# Mutating a minibinder against Arthrobacter gluconokinase

The target was gluconokinase from Arthrobacter.

Target sequence: MAHSKLKGKKLPPMVVMGVSGSGKSTIGSLLGESLQVPYVEGDELHSDAGVGKMKAGQALDDADREPWLRRVGGLLKERNDDGTSVVVACSALKRSYRDVLCGYVSETVFIHLEGSREVIAARLSQREHAYMPKDLLDSQIKALESLVDDESAIIVDIDQSPEEVVRDIEEQLVTLTDTSADVPDEH

Starting binder sequence: MKRTKSYPVTESQFINFLLMFGDGDFKFWKDEKTDRFFALERLSKNLYLLMSNKGGEFTYSLIEED

The two are predicted to dock like this:
Amino acid sequence: MAHSKLKGKKLPPMVVMGVSGSGKSTIGSLLGESLQVPYVEGDELHSDAGVGKMKAGQALDDADREPWLRRVGGLLKERNDDGTSVVVACSALKRSYRDVLCGYVSETVFIHLEGSREVIAARLSQREHAYMPKDLLDSQIKALESLVDDESAIIVDIDQSPEEVVRDIEEQLVTLTDTSADVPDEH
Amino acid sequence: MKRTKSYPVTESQFINFLLMFGDGDFKFWKDEKTDRFFALERLSKNLYLLMSNKGGEFTYSLIEED
Repeated sequence: MAHSKLKGKKLPPMVVMGVSGSGKSTIGSLLGESLQVPYVEGDELHSDAGVGKMKAGQALDDADREPWLRRVGGLLKERNDDGTSVVVACSALKRSYRDVLCGYVSETVFIHLEGSREVIAARLSQREHAYMPKDLLDSQIKALESLVDDESAIIVDIDQSPEEVVRDIEEQLVTLTDTSADVPDEH
Repeated sequence: MKRTKSYPVTESQFINFLLMFGDGDFKFWKDEKTDRFFALERLSKNLYLLMSNKGGEFTYSLIEED
């Protein structure tokens, strides 16, 4: 239903985001397939930035992400300019990261794969006795800066099948891309 | 024949590197001989994070492949 309303329509670039374990790669790949839009893993755009620091045991900071964010932003702009669009999976957890990307394409849509701590933790452990340190998930949740009203955002609950998540995203995309929602002379 | 280098890291470093460049799409396996659990995350084409766990004893490494 919703995907048929999107077919052939120019779509904004989309960034699938969320904490570790939220399913960014799975959902990003399925969404790209459903919309017939190229899907790109964020790690395919990784530059050599930060590699030397990691090998030296030094902590990474926001400056270390900047070359990678510029590569992502450049891809978003290229695909928006040529009218094809793109789905990129990357953990754009902080507002400052999202602002960098919006600087390249202001209509970029952030798709937040949202889940309870319990749902995320279960996925990270795969329920087959994979015990992850508690501080790993805590650090991800602590770093997350929630999407706010001035951002082009889709928020979707991951506690459902991947197919249901994709349908939910597509329904929200229809709402965001509906030109009647932008008509200023409504009565 | 492939050469790999392993760089031990602390838990805090592992978490920081994952936060900055990881996706959280770990591949998990268990070594039956040692009863040790492993989790591997790709950061870039030739760079990985590796965690191991046996009875709550964790180790963390950055792995570089040629």

All structures, and every gain, loss or lack of change described here, were computed rather than measured.

## The binder's sheet and loop

With p.Phe28Pro + p.Glu41Leu, computed binding went up. In the binder's second strand, proline kept phenylalanine's packing on target Leu124 and Gln126 but gave up Ala130. Leu41, in the third strand, only grazed target Ser20, where glutamate had made no lasting contact. Binder Asp23, however, gained a hydrogen bond to target His46 and a salt bridge to Arg65, perhaps because a nearby negative charge had gone. Both mutations entered the running best.

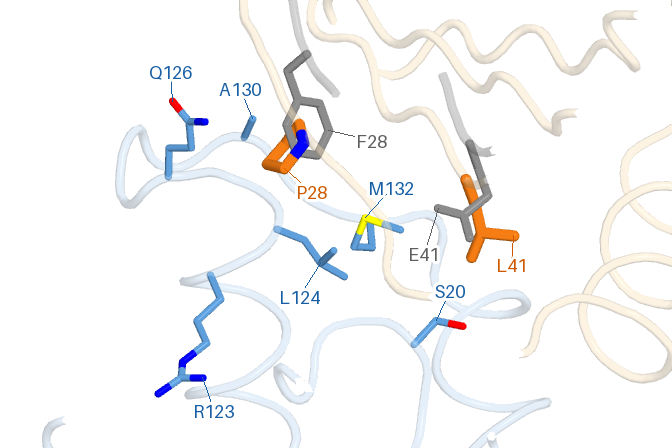
The p.Phe28Pro + p.Glu41Leu sites near target Ser20, Leu124 and Gln126, with old side chains gray, new ones orange and target residues blue. Each close-up shows one of several predicted models, with close polar atoms joined by dashes; the text counts only contacts that most of the models share.

The variant p.Asp25Leu + p.Leu47Phe was predicted to bind far worse and was dropped. The binder's loop residue Asp25 had hydrogen-bonded to the backbone of target Gly21, Lys24 and Ser25 and formed a salt bridge with Lys24. Leucine, which can do neither, lay against target Glu41 as the binder shifted. In the fourth strand, Phe47 kept target Val51 but traded Met54 for Asp48 and Lys55.

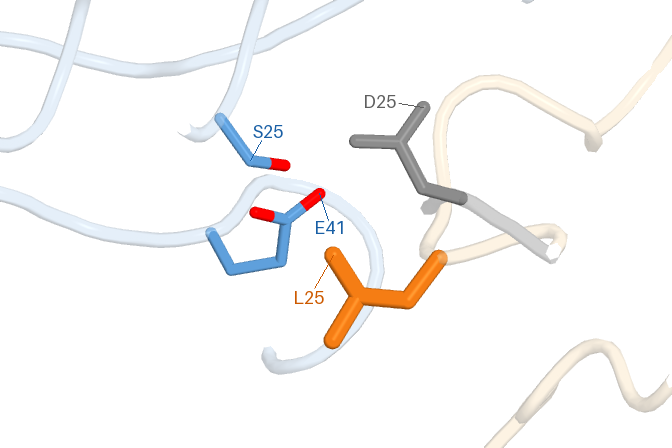
The p.Asp25Leu site with target Ser25 and Glu41, the old binder superposed on the new pose.

## The helix and neighbouring strands

The modelled interface deteriorated sharply with p.Phe14Gly + p.Leu43Ala. Phe14 in the binder's helix had rested on target Leu136, and Leu43 in the third strand on target Met54. The variant could not be placed reliably, so its contacts were unknown. Both mutations removed hydrophobic surface, and glycine may also have loosened the helix.

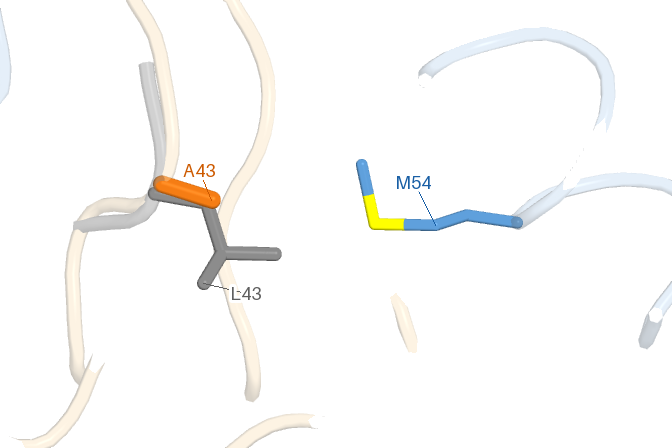
The p.Leu43Ala site beside target Met54, the variant superposed on the earlier pose.

Next, p.Leu19Ala + p.Phe58Val was expected to reduce affinity. Alanine in the helix no longer reached target Ser139 and Gln140, and valine in the fifth strand kept target Pro133 but lost Tyr131. The smaller side chains probably covered too little of this surface, and neither was kept.

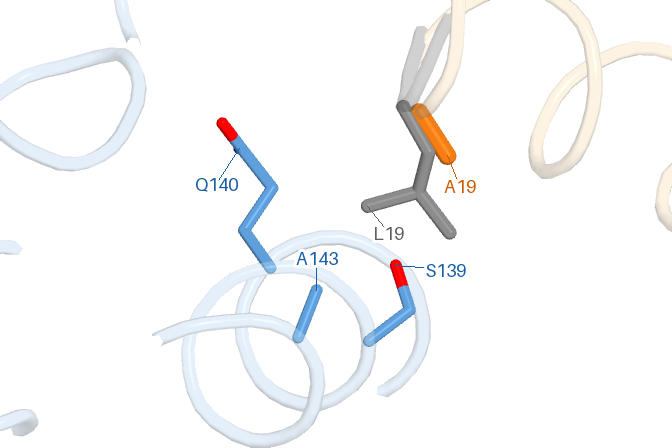
The p.Leu19Ala site with target Ser139, Gln140 and Ala143.

Computed binding also went down with p.Phe17Ser + p.Trp29His. The helix's Phe17 had lain against target Met54 and Leu60, which serine hardly reached. Position 29, in the second strand, had no persistent contact either way, so the lost ring at 17 seemed the likelier cause, though an effect of position 29 on the fold remained possible.

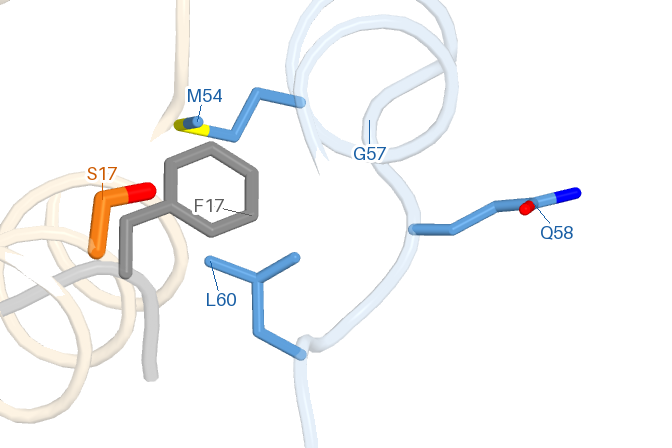
The p.Phe17Ser site with target Met54, Gln58 and Leu60.

The pair p.Phe21Met + p.Phe37Tyr left predicted affinity about the same. Methionine in the helix retained target His46, Met54 and Leu60, lost Asp64 and added a backbone hydrogen bond to His46. Tyr37, in the third strand, kept target Ala130 and added His129, while binder Gly24 lost hydrogen bonds to target Ser20 and Lys24. Gains and losses may have cancelled, and the running best stood.

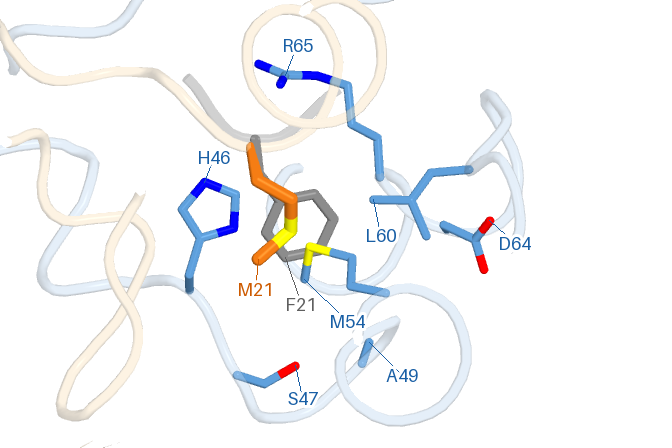
The p.Phe21Met site with target His46, Met54, Leu60 and Asp64.

## Along the helix and into the loop

The variant p.Leu19His + p.Asp25His was expected to reduce affinity greatly and was set aside. His19 left target Ser139 and Gln140 for Ala143 and made a backbone hydrogen bond to Arg65. His25 lost the aspartate's hydrogen bonds and salt bridge, merely brushing target Ser25, Thr26 and Glu41. A bulky, mostly neutral ring was presumably a poor substitute for a carboxylate.

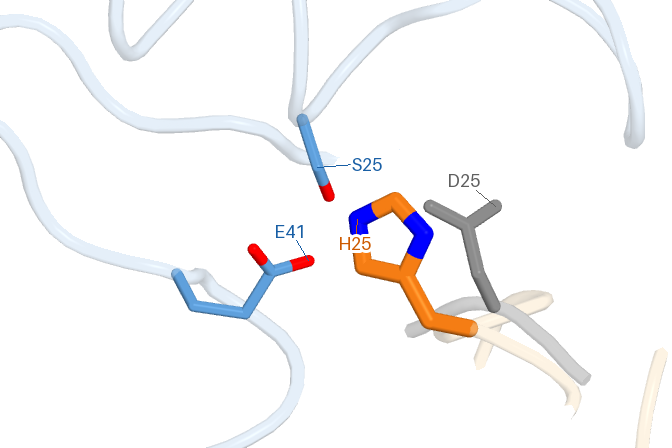
The p.Asp25His site with target Ser25 and Glu41, the old binder superposed on the new pose.

With p.Glu11Leu + p.Phe21Met, the modelled interface improved. Glu11 in the helix had sat near the like charge of target Asp135, whereas leucine was neutral and made only glancing contact. Met21 behaved as before, and binder Phe26 gained a backbone hydrogen bond to target Ser20. Since the earlier Met21 variant had brought no net gain, relief of repulsion was a plausible but unproven explanation. Both mutations joined the running best.

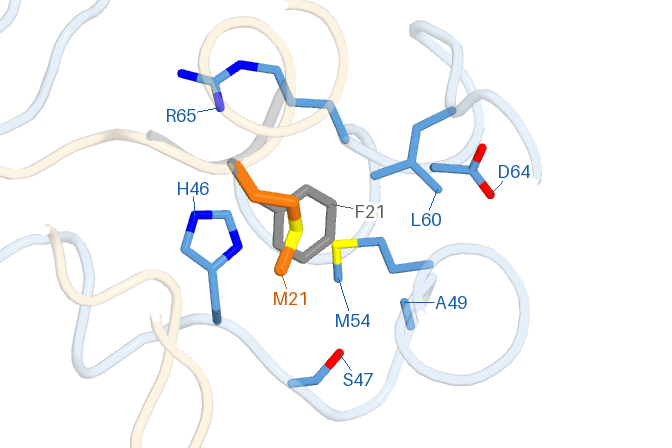
The p.Phe21Met site in this variant, with target His46, Met54 and Leu60.

Computed binding went down steeply with p.Asp25Tyr + p.Lys30Asn. Tyrosine held no lasting contact, probably being too large and lacking the charge for the aspartate's niche, and binder Met20 lost its backbone hydrogen bond to target Arg65. Asn30, in the second strand, skimmed target Glu128 and His129, where lysine had held nothing. Neither mutation was retained.

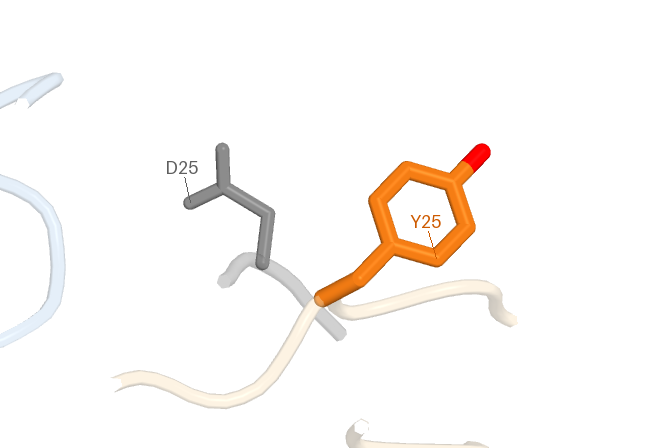
The p.Asp25Tyr site, the old binder superposed on the new pose, with no target residue near enough to draw.

Predicted binding was essentially unchanged by p.Met20Tyr + p.Lys45Met. Tyr20 preserved the helix's contacts with target Leu60, Asp61 and Arg65 and added Asp62, while Met45, in a binder loop, newly reached target Glu44. Binder Leu19 came away from target Ser139 and Gln140, possibly offsetting these additions. The running best stayed.

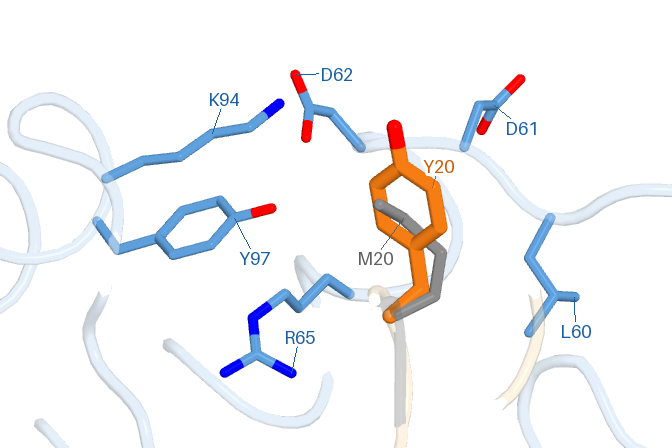
The p.Met20Tyr site with target Leu60, Asp61, Asp62 and Arg65.

## The outer strands and the loop

The variant p.Leu47Asp + p.Phe58Met was predicted to bind worse and was discarded. Asp47 kept target Val51 but lost Met54, putting a charge beside a nonpolar patch. Met58 held only Pro133 of the target's Tyr131, Met132 and Pro133 stretch. As with valine, this suggested that a broad ring suited position 58.

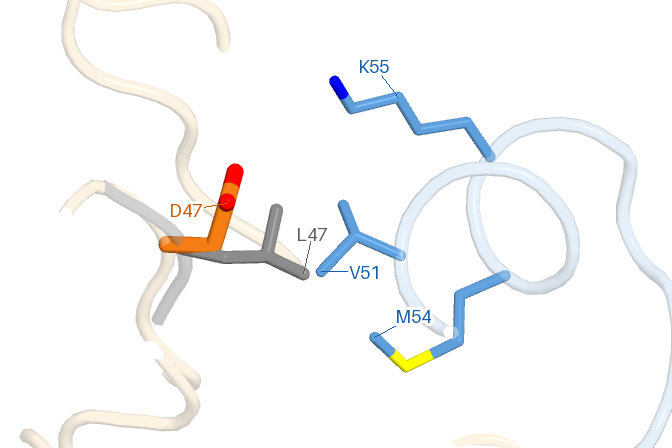
The p.Leu47Asp site with target Val51, Met54 and Lys55.

For p.Asp25Glu + p.Tyr60Met, the modelled interface deteriorated severely, with no trustworthy pose from which to read contacts. Glutamate preserved the charge, but its extra carbon may have spoiled the fit to the backbone around target Lys24. Removing the fifth-strand Tyr60 ring from target Pro133 could also have been responsible.

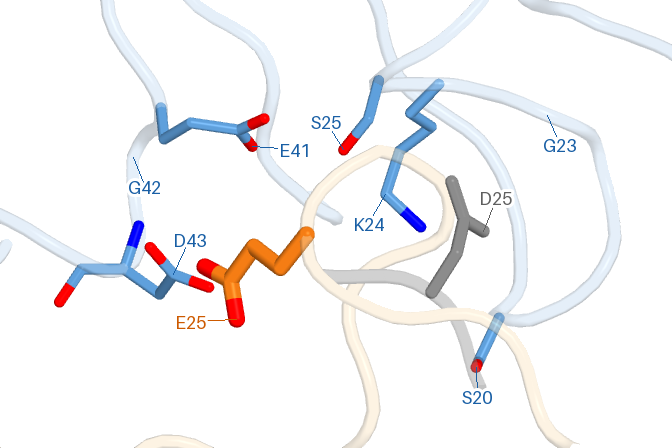
The p.Asp25Glu site with target Gly23, Lys24 and Ser25, the variant superposed on the earlier pose.

A large drop in computed binding followed p.Gly24Ala + p.Leu41Tyr. Alanine lost the glycine's backbone hydrogen bond to target Lys24, while Tyr41 reached target Met132. Binder Asp23 lost its bonds to target His46 and Arg65 and ended up near the acidic Glu41 and Asp43 of the target. Either added bulk could have displaced the loop, and neither mutation was kept.

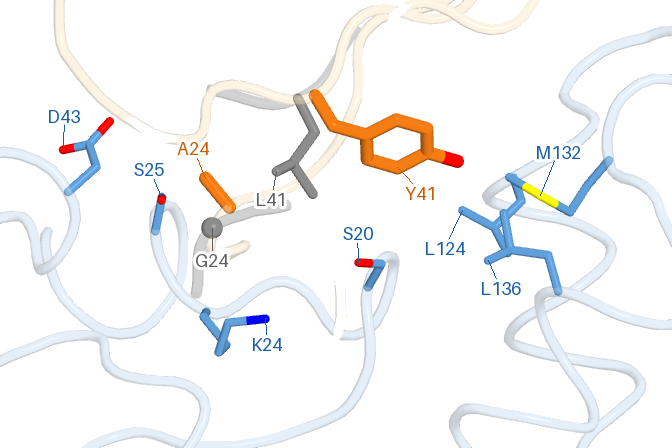
The p.Gly24Ala + p.Leu41Tyr sites with target Ser20, Lys24 and Met132.

## Around target His46 and Met54

The combination p.Phe17Tyr + p.Ser44Met was expected to enhance affinity. Tyr17 kept the ring against target Met54 and Leu60 and added hydrogen bonds to the backbone of Met54 and Gln58. At the end of the third strand, Ser44 had scarcely met target Asp43 and His46, whereas methionine settled against His46 and Val51. Either gain could have outweighed binder Leu47's lost contact with target Met54, and both mutations passed into the running best.

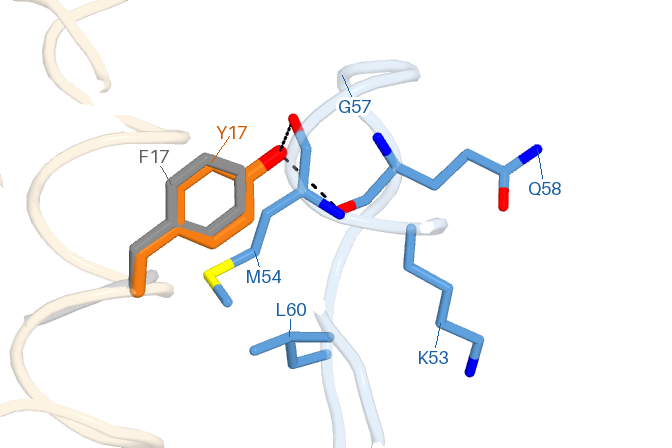
The p.Phe17Tyr site with target Met54, Gln58 and Leu60.

With p.Asp23Glu + p.Leu43Met, computed binding held about level. Glu23 preserved the loop's hydrogen bonds to target His46 and Ser91 and its salt bridge to Arg65, while Met43 lay on target Met54 as leucine had. Both sites apparently tolerated a similar side chain, and the running best was not replaced.

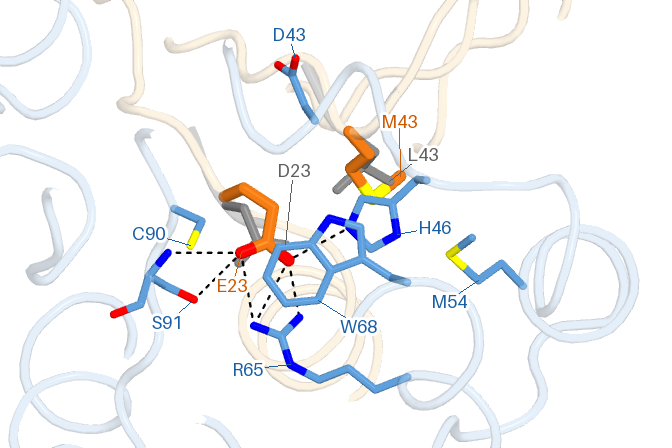
The p.Asp23Glu + p.Leu43Met sites with target His46, Met54, Arg65 and Ser91.

## The interface as a whole

The best design carried p.Glu11Leu + p.Phe17Tyr + p.Phe21Met + p.Phe28Pro + p.Glu41Leu + p.Ser44Met. It was predicted to bind far better than the starting binder, with a confidently modelled interface.

Final binder sequence: MKRTKSYPVTLSQFINYLLMMGDGDFKPWKDEKTDRFFALLRLMKNLYLLMSNKGGEFTYSLIEED

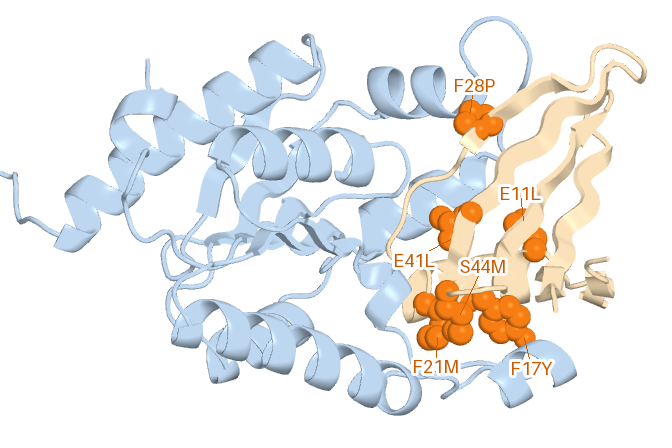
The whole final complex, target pale blue and binder pale orange, with side chains that differ from the start as orange spheres.

Because mutations came in pairs, the lessons for single positions remained inferences. Most consistently, the predictions favored an acidic binder loop: aspartate or glutamate at 23 facing target His46, Arg65 and Ser91, glycine at 24, and aspartate at 25 against target Lys24 and the surrounding backbone. Every variant that replaced Asp25, even with glutamate, was predicted to bind far worse.

Around the loop, they favored substantial hydrophobic side chains. On one side, binder Tyr17, Met21, Leu43, Met44 and Leu47 covered target His46, Val51, Met54 and Leu60, with the tyrosine also hydrogen-bonding to the target backbone. On the other, binder Phe14 and Leu19 met target Leu136, Ser139 and Gln140, and the rings at 58 and 60 met target Tyr131 to Pro133. The predictions argued against shrinking these side chains, placing acids at binder positions 11, 41 or 47, or crowding the loop with bulk at 24 or 41.